User: The target is 8-oxo-dGTP diphosphatase from Lactobacillaceae.

Target sequence: MNIEVVCAIVLNEEKQIFAGKRKARSLAGYWEFPGGKVEKAEGIKQALEREIMEELDVAITIGSVVIPTYSYHYQSGDVNLHFYFARPVTKMIKPKIYEEYAWLSIQQLRDKNWLPANQRVLEKLSKCDLNKVEFNE

Starting minibinder: QSQVEELLLFYLWLIQKMMSEEEFERLYAEYRREKGLGDSPDFSFAKTEEEVEEFFDSFLDVVIEAMQ

Predicted complex (target, then binder):
């Protein structure tokens, strides 16, 4: 069985990146980007829209892929990890799942204790011109 | 060892993305109890990449079954 996980690099008008620190005790103190599992009968982008609405209470416009899909093999199939740029449709967000959260410039990303899974994404973001990110309307 | 811990944290994060925080903590605690790993959420139970991969396969199967 293949499992699809989708995450968003959410950019505001100032091109700052949304990130949060989850409440889970086993991963306490680590920062991440919002997202979740693709559910039965939905597409990857549909799942991302749903997850961001659930987690941040905002609709999004989805942009380009951040990094190539990364696949992790397990006994019964693959887990595929997808990262997309996104921007909120409205200015107001209401994060619901984070103990702490922030809008971070690229420079400010280094100030947080990140889960190792985010290293490839963080490296990509450090080299990215966020003003050139394209969004699919 | 540092590389092993990083891989374990990666897999735990990936699985946590599949469910609510409460469900993840319950299942992970139950998994640790069943495997005799203690109640602490520390990561010392896996010493090699092979042990981390075995954990990932084993725990992910538990998670998938619970989501059905």
């Amino acid at each position: 069985m293949n499992i699809e996980v989708v995450c968003a690099i959410v950019l505001n008008e100032e091109k700052q990146i949304f990130a949060g620190k989850r409440k889970a005790r086993s991963l306490a103190g680590y920062w991440e980007f919002p997202g979740g599992k693709v559910e039965k009968a939905e597409g990857i982008k549909q799942a991302l829209e749903r997850e961001i609405m659930e987690e941040l209470d905002v609709a999004i416009t989805i942009g380009s892929v951040v990094i190539p899909t990364y696949s992790y093999h397990y006994q019964s199939g693959d887990v595929n990890l997808h990262f997309y740029f996104a921007r909120p449709v409205t200015k107001m967000i209401k994060p619901k799942i984070y103990e702490e959260y922030a809008w971070l410039s690229i420079q400010q990303l280094r100030d947080k204790n990140w889960l190792p899974a985010n290293q490839r994404v963080l490296e990509k973001l450090s080299k990215c011109d966020l003003n050139k990110v394209e969004f699919n309307e | 060892q540092s590389q092993v811990e990083e891989l374990l944290l990666f897999y735990l994060w990936l699985i946590q993305k599949m469910m609510s925080e409460e469900e993840f903590e319950r299942l992970y605690a139950e998994y640790r109890r069943e495997k005799g790993l203690g109640d602490s959420p520390d990561f010392s139970f896996a010493k090699t990449e092979e042990e981390v991969e075995e954990f990932f396969d084993s725990f992910l199967d538990v998670v998938i079954e619970a989501m059905q």

Reply: The structures and every effect on binding are computed rather than measured, reflecting how a structure prediction model judges the interface.

User: What happens in the first trial, with the binder swaps W13L and E21V?

Reply: The pair is a predicted loss. In the starting binder, W13 on helix 1 lies against target C7, L81, L115 and A117 and hydrogen-bonds to target E32, while E21 on helix 2 hydrogen-bonds to the backbone of target A24. Neither new side chain can make such bonds, which may matter, but the variant cannot be placed reliably. The start remains the incumbent, the design on which the next swaps are made.

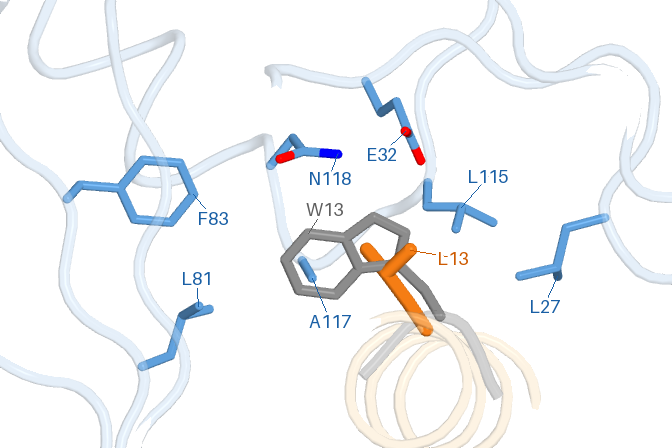
W13L is shown near target E32, L81, L115 and A117, with the old side chain gray, the new one orange and target residues blue. The close-ups each come from a single predicted structure, whose polar contacts are dashed; some don't hold up in repeat predictions, and the text doesn't count them.

User: How do L9M and F24L fare?

Reply: They are inferior by the score. Binder M9 keeps target Y30 but trades P116 for L115, and position 24 only grazes target S26 either way. Binder E25 gains a salt bridge to target R25, which perhaps fails to offset binder E21 losing its hold on target K23 and A24.

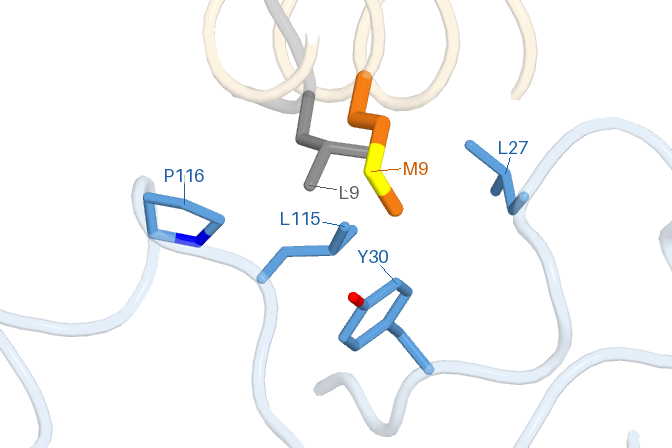
L9M is shown with target Y30, L115 and P116.

User: What about W13I with K17H?

Reply: This variant is predicted to bind far more weakly. Binder K17 normally forms a salt bridge with target E32 and a hydrogen bond to the backbone of target F33. Histidine is shorter and mostly neutral, and isoleucine lacks tryptophan's ring NH, so target E32 plausibly loses both partners. The modelled placement is too uncertain to confirm that.

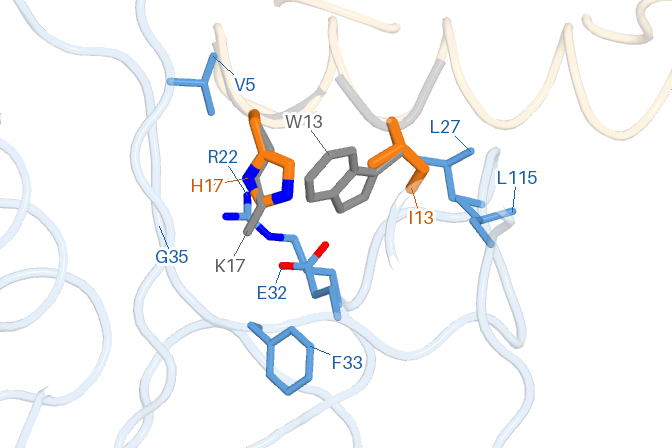
K17H and W13I appear among target V5, E32, F33 and L115.

User: And Q16W with E25D?

Reply: The calculation sees little difference, so the incumbent stays. Binder position 16 shifts from target R22 and L27 to S26 and L27. Shortening binder E25 gives up hydrogen bonds to target R25 and S26 but adds a salt bridge to R25. These exchanges along one target loop may roughly cancel.

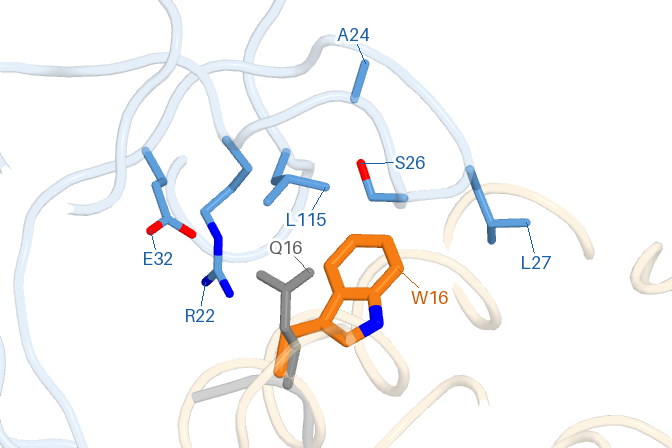
Q16W is drawn beside target R22, S26 and L27.

User: What do Q16Y and E21H do?

Reply: Predicted binding is about the same, and neither swap is kept. Binder Y16 retains target R22 and L27, adding a hydrogen bond to R22 and contact with A24. Binder H21 still rests on target K23 and A24 but lacks the backbone hydrogen bond, so one polar contact may compensate for another.

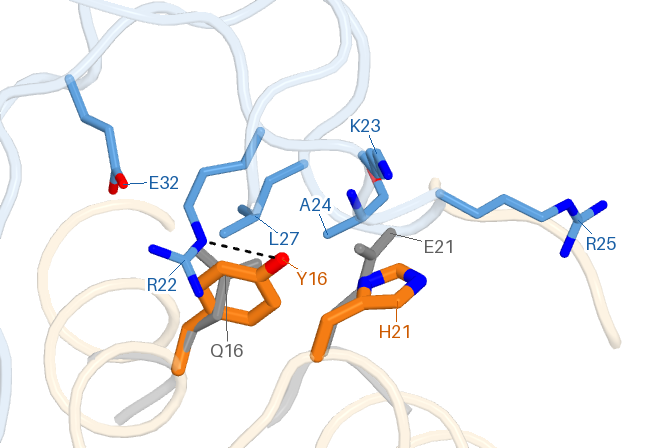
E21H and Q16Y are shown with target R22, K23, A24 and L27.

User: How does the trial of W13G and E21D turn out?

Reply: It gives a predicted gain and becomes the incumbent. Binder D21 keeps the negative charge on a shorter side chain, forming a salt bridge with target R22 and a hydrogen bond to the backbone of target K23. The backbone of binder M19 also bonds to that arginine. Binder G13 surrenders the tryptophan's contacts and only brushes target L27 and L115, yet binder F10 now reaches target P116 and binder L14 reaches target L81. Removing bulk may let helix 1 settle differently, though neither swap can be credited alone.

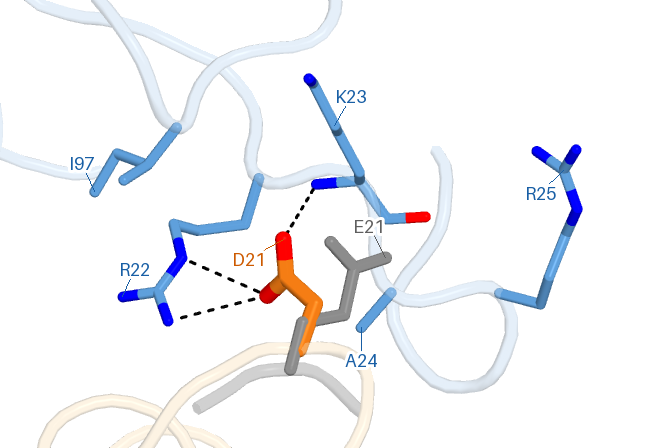
E21D is shown beside target R22, K23 and A24.

User: On that design, what follows from F24L and R32F?

Reply: The result is a poorer predicted binder. In this incumbent, binder F24 leans on target L27, a contact the smaller leucine does not maintain. Binder R32 only skims target S26, and F32 finds no lasting partner. Lost hydrophobic contact is a reasonable explanation, although the two effects are not separated.

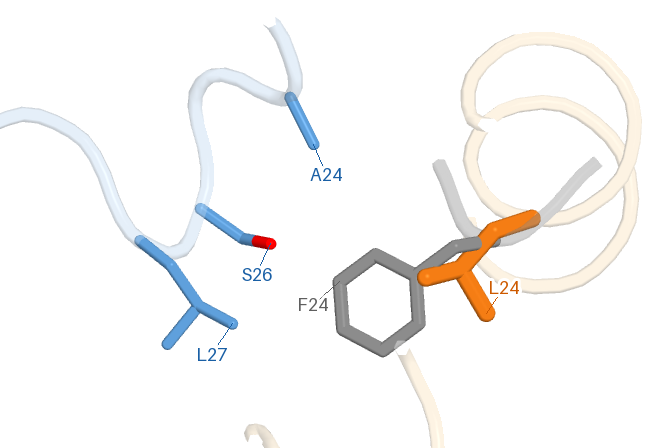
F24L appears with target A24, S26 and L27.

User: What about K17T and M18L?

Reply: The calculation disfavors them. Binder T17 is short and neutral, and it loses the salt bridge to target E32 and the hydrogen bond to target F33. Binder M18 spans target I3, K37 and V79, whereas L18 keeps only K37. Both positions seem to need length to reach these target strands.

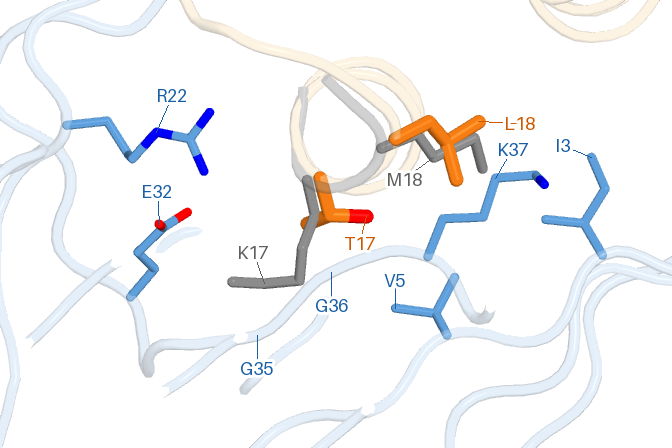
K17T and M18L are drawn among target I3, V5, E32 and K37.

User: And L12P with F24Y?

Reply: They are predicted to weaken binding. Binder P12 touches target L27 as leucine does, but proline lacks a backbone NH and may strain helix 1. The more polar binder Y24 leaves target L27 and scarcely meets S26, and binder E25 and Y28 also stop resting against that serine.

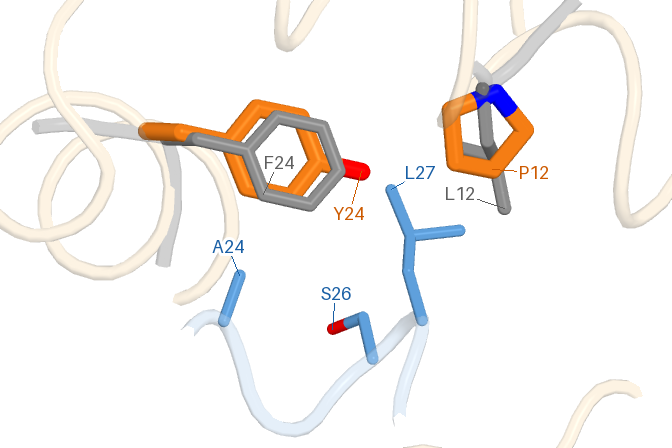
F24Y and L12P are shown near target A24, S26 and L27.

User: What is the outcome for K17P and F24L?

Reply: It is a large predicted loss. No dependable bound arrangement emerges, so the explanation rests on chemistry. Proline removes the charge that binder K17 offers target E32 and may distort the end of helix 1, while F24L removes the ring that covers target L27.

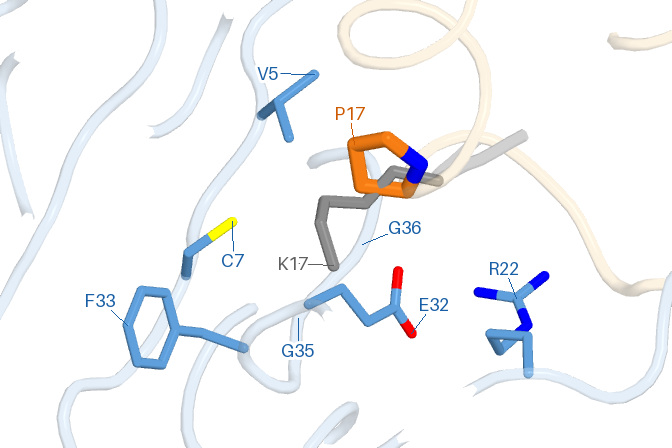
K17P appears among target V5, C7, E32, F33 and G35.

User: How about F10L with D61K?

Reply: This design is predicted to bind far more tightly and takes over as the incumbent. Binder L10 touches the same target residues as F10, namely Y72, P116 and A117, and binder Y11 regains contact with target Y72. On helix 3, binder position 61 hardly meets the target before or after. Leucine may fit more comfortably, but the contacts do not explain so large a change or show which swap drives it.

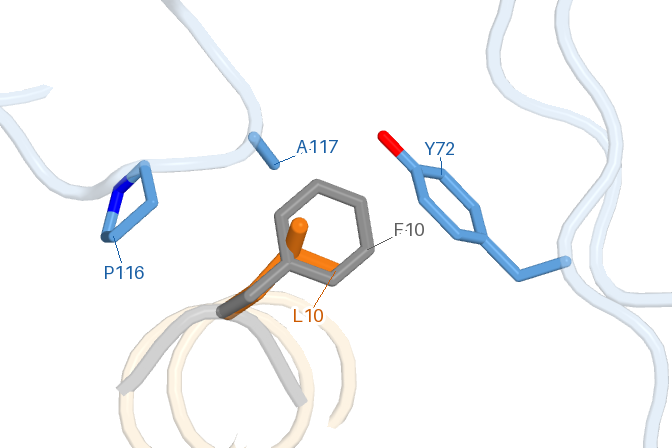
F10L is shown with target Y72, P116 and A117.

User: From there, what do G13W and M67D do?

Reply: They are far inferior by the score. Binder W13 recovers its hydrophobic contacts and its hydrogen bond to target E32, but binder L10, Y11 and L14 lose target P116, Y72 and L81, respectively. Binder D67 turns methionine's contact with target K37 into a salt bridge, while also sitting near the negative target E39. A displaced helix, charge repulsion or both could outweigh the new contacts.

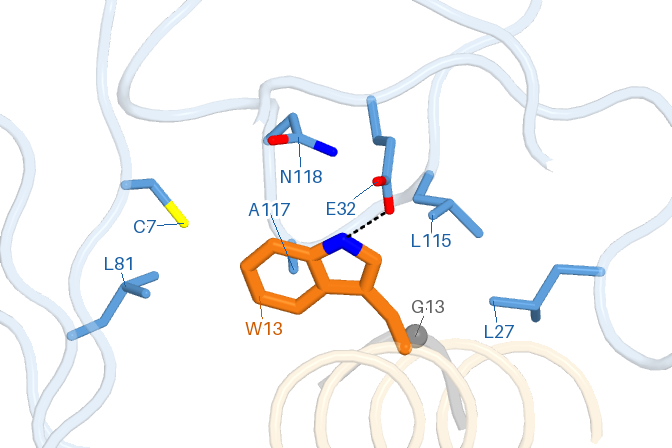
G13W is drawn among target C7, E32, L81, L115 and A117.

User: What happens with E6F and Y28R?

Reply: The calculation strongly disfavors the pair. Binder F6 sits on target P116 just as glutamate does, so the ring gains no new partner. On helix 2, binder Y28 lies against target S26, whereas R28 makes no stable contact. Helix 1 also shifts, with binder L14 losing target A117 and binder K17 losing target C7. These losses may contribute, though other contacts form in their place.

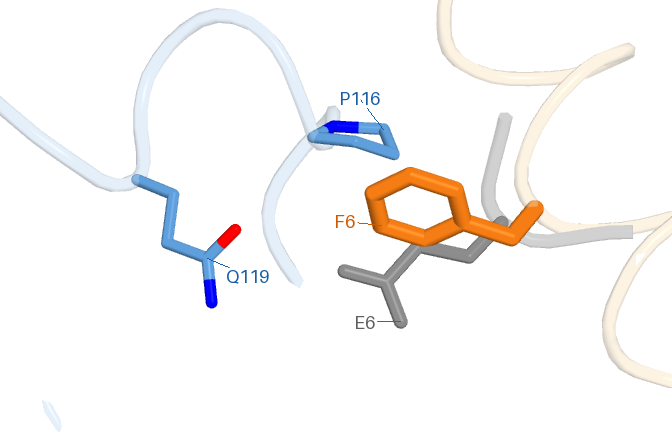
E6F appears beside target P116 and Q119.

User: And E6Y with Q16S?

Reply: They come out about level by the score, leaving the incumbent in place. Binder Y6 keeps target P116 and adds a hydrogen bond to target Q119. Binder S16 exchanges glutamine's packing against target R22 and L27 for a hydrogen bond to R22. Position 16 seems tolerant of quite different sizes.

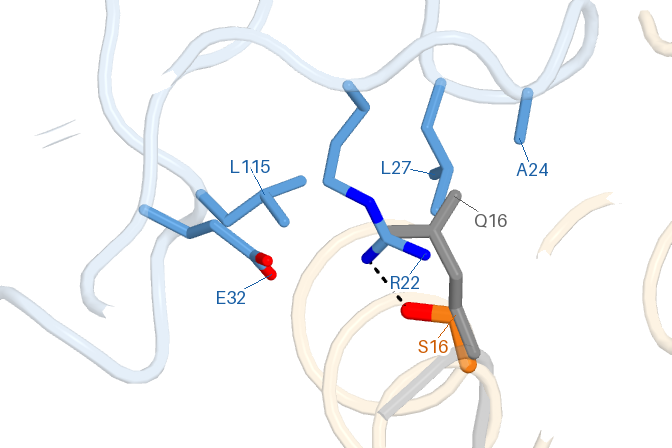
Q16S is shown near target R22, A24 and L27.

User: What comes of L14Y and F56L?

Reply: They make a much poorer predicted binder. Binder Y14 keeps target L81 and A117 but loses Y72. Binder F56 lies against target Y72 and Y74, while L56 holds neither, and binder I64 loses Y74 too. The likely cost is poorer coverage of these two aromatic rings by helices 1 and 3.

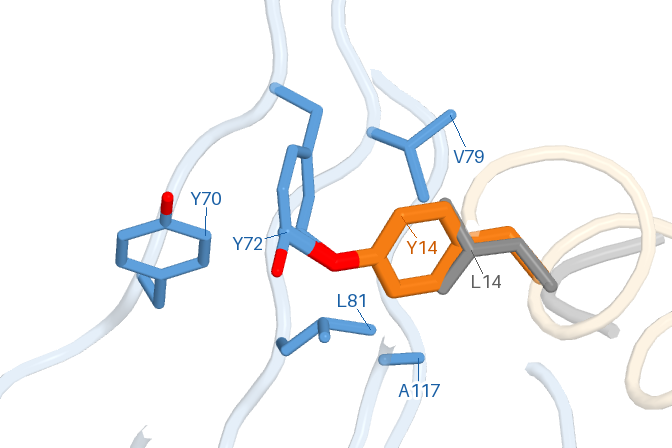
L14Y is drawn with target Y72, V79, L81 and A117.

User: How do E6H and Y11W compare with the incumbent?

Reply: They bring a predicted loss. Binder H6 still meets target P116, and binder W11 still meets target Y72. The difference appears on helix 3, where binder D57 and I64 no longer rest on target Y74. The bulkier tryptophan may nudge that helix aside, but this trial does not isolate it.

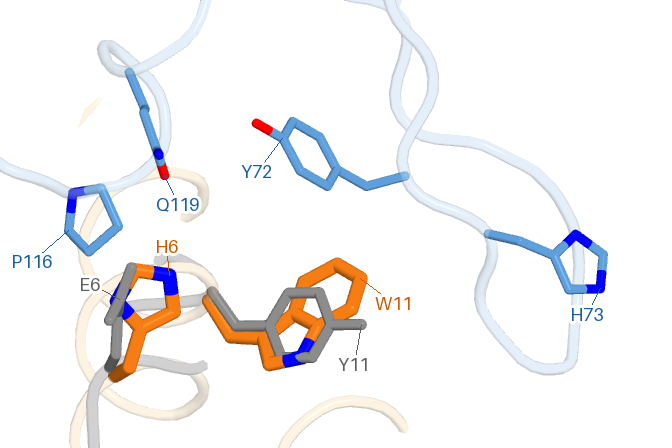
Y11W and E6H appear with target Y72, H73, P116 and Q119.

User: Which design is best overall, and what does this target want from a binder?

Reply: The best carries W13G, E21D, F10L and D61K, and is predicted to bind far more tightly than the start.

Final sequence: QSQVEELLLLYLGLIQKMMSDEEFERLYAEYRREKGLGDSPDFSFAKTEEEVEEFFDSFLKVVIEAMQ

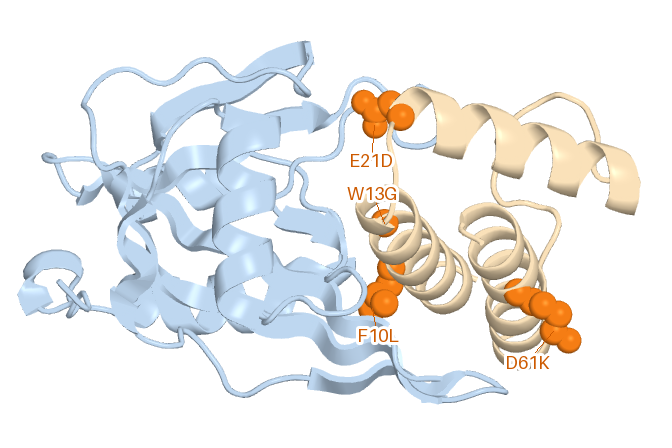
The whole final complex is shown with the target pale blue, the binder pale orange and the side chains that differ from the start as orange spheres.

Because every trial pairs two swaps, preferences at single positions are inferences. On binder helix 1, the predictions favor leucines at 10 and 14 against the target patch of Y72, L81, P116 and A117, with glycine at 13. They also favor a long, positive K17 for target E32 and a flexible, hydrophobic M18 for target I3, V5, K37 and V79.

On binder helix 2, they favor a short acid at 21 for target R22, with F24 against target L27 and Y28 against target S26. On helix 3, the favored design covers target Y74 with aromatic F56 and aliphatic L60 and I64, and carries lysine at 61, whose role is unclear. Binder position 16 looks the most open to variation.

The predictions argue against prolines in helix 1, replacing binder K17, and removing the rings at 24, 28 or 56. Extra bulk at binder 11, 13 or 14 and an acid at 67, near target E39, also appear in disfavored variants, even where the new side chain makes attractive contacts of its own.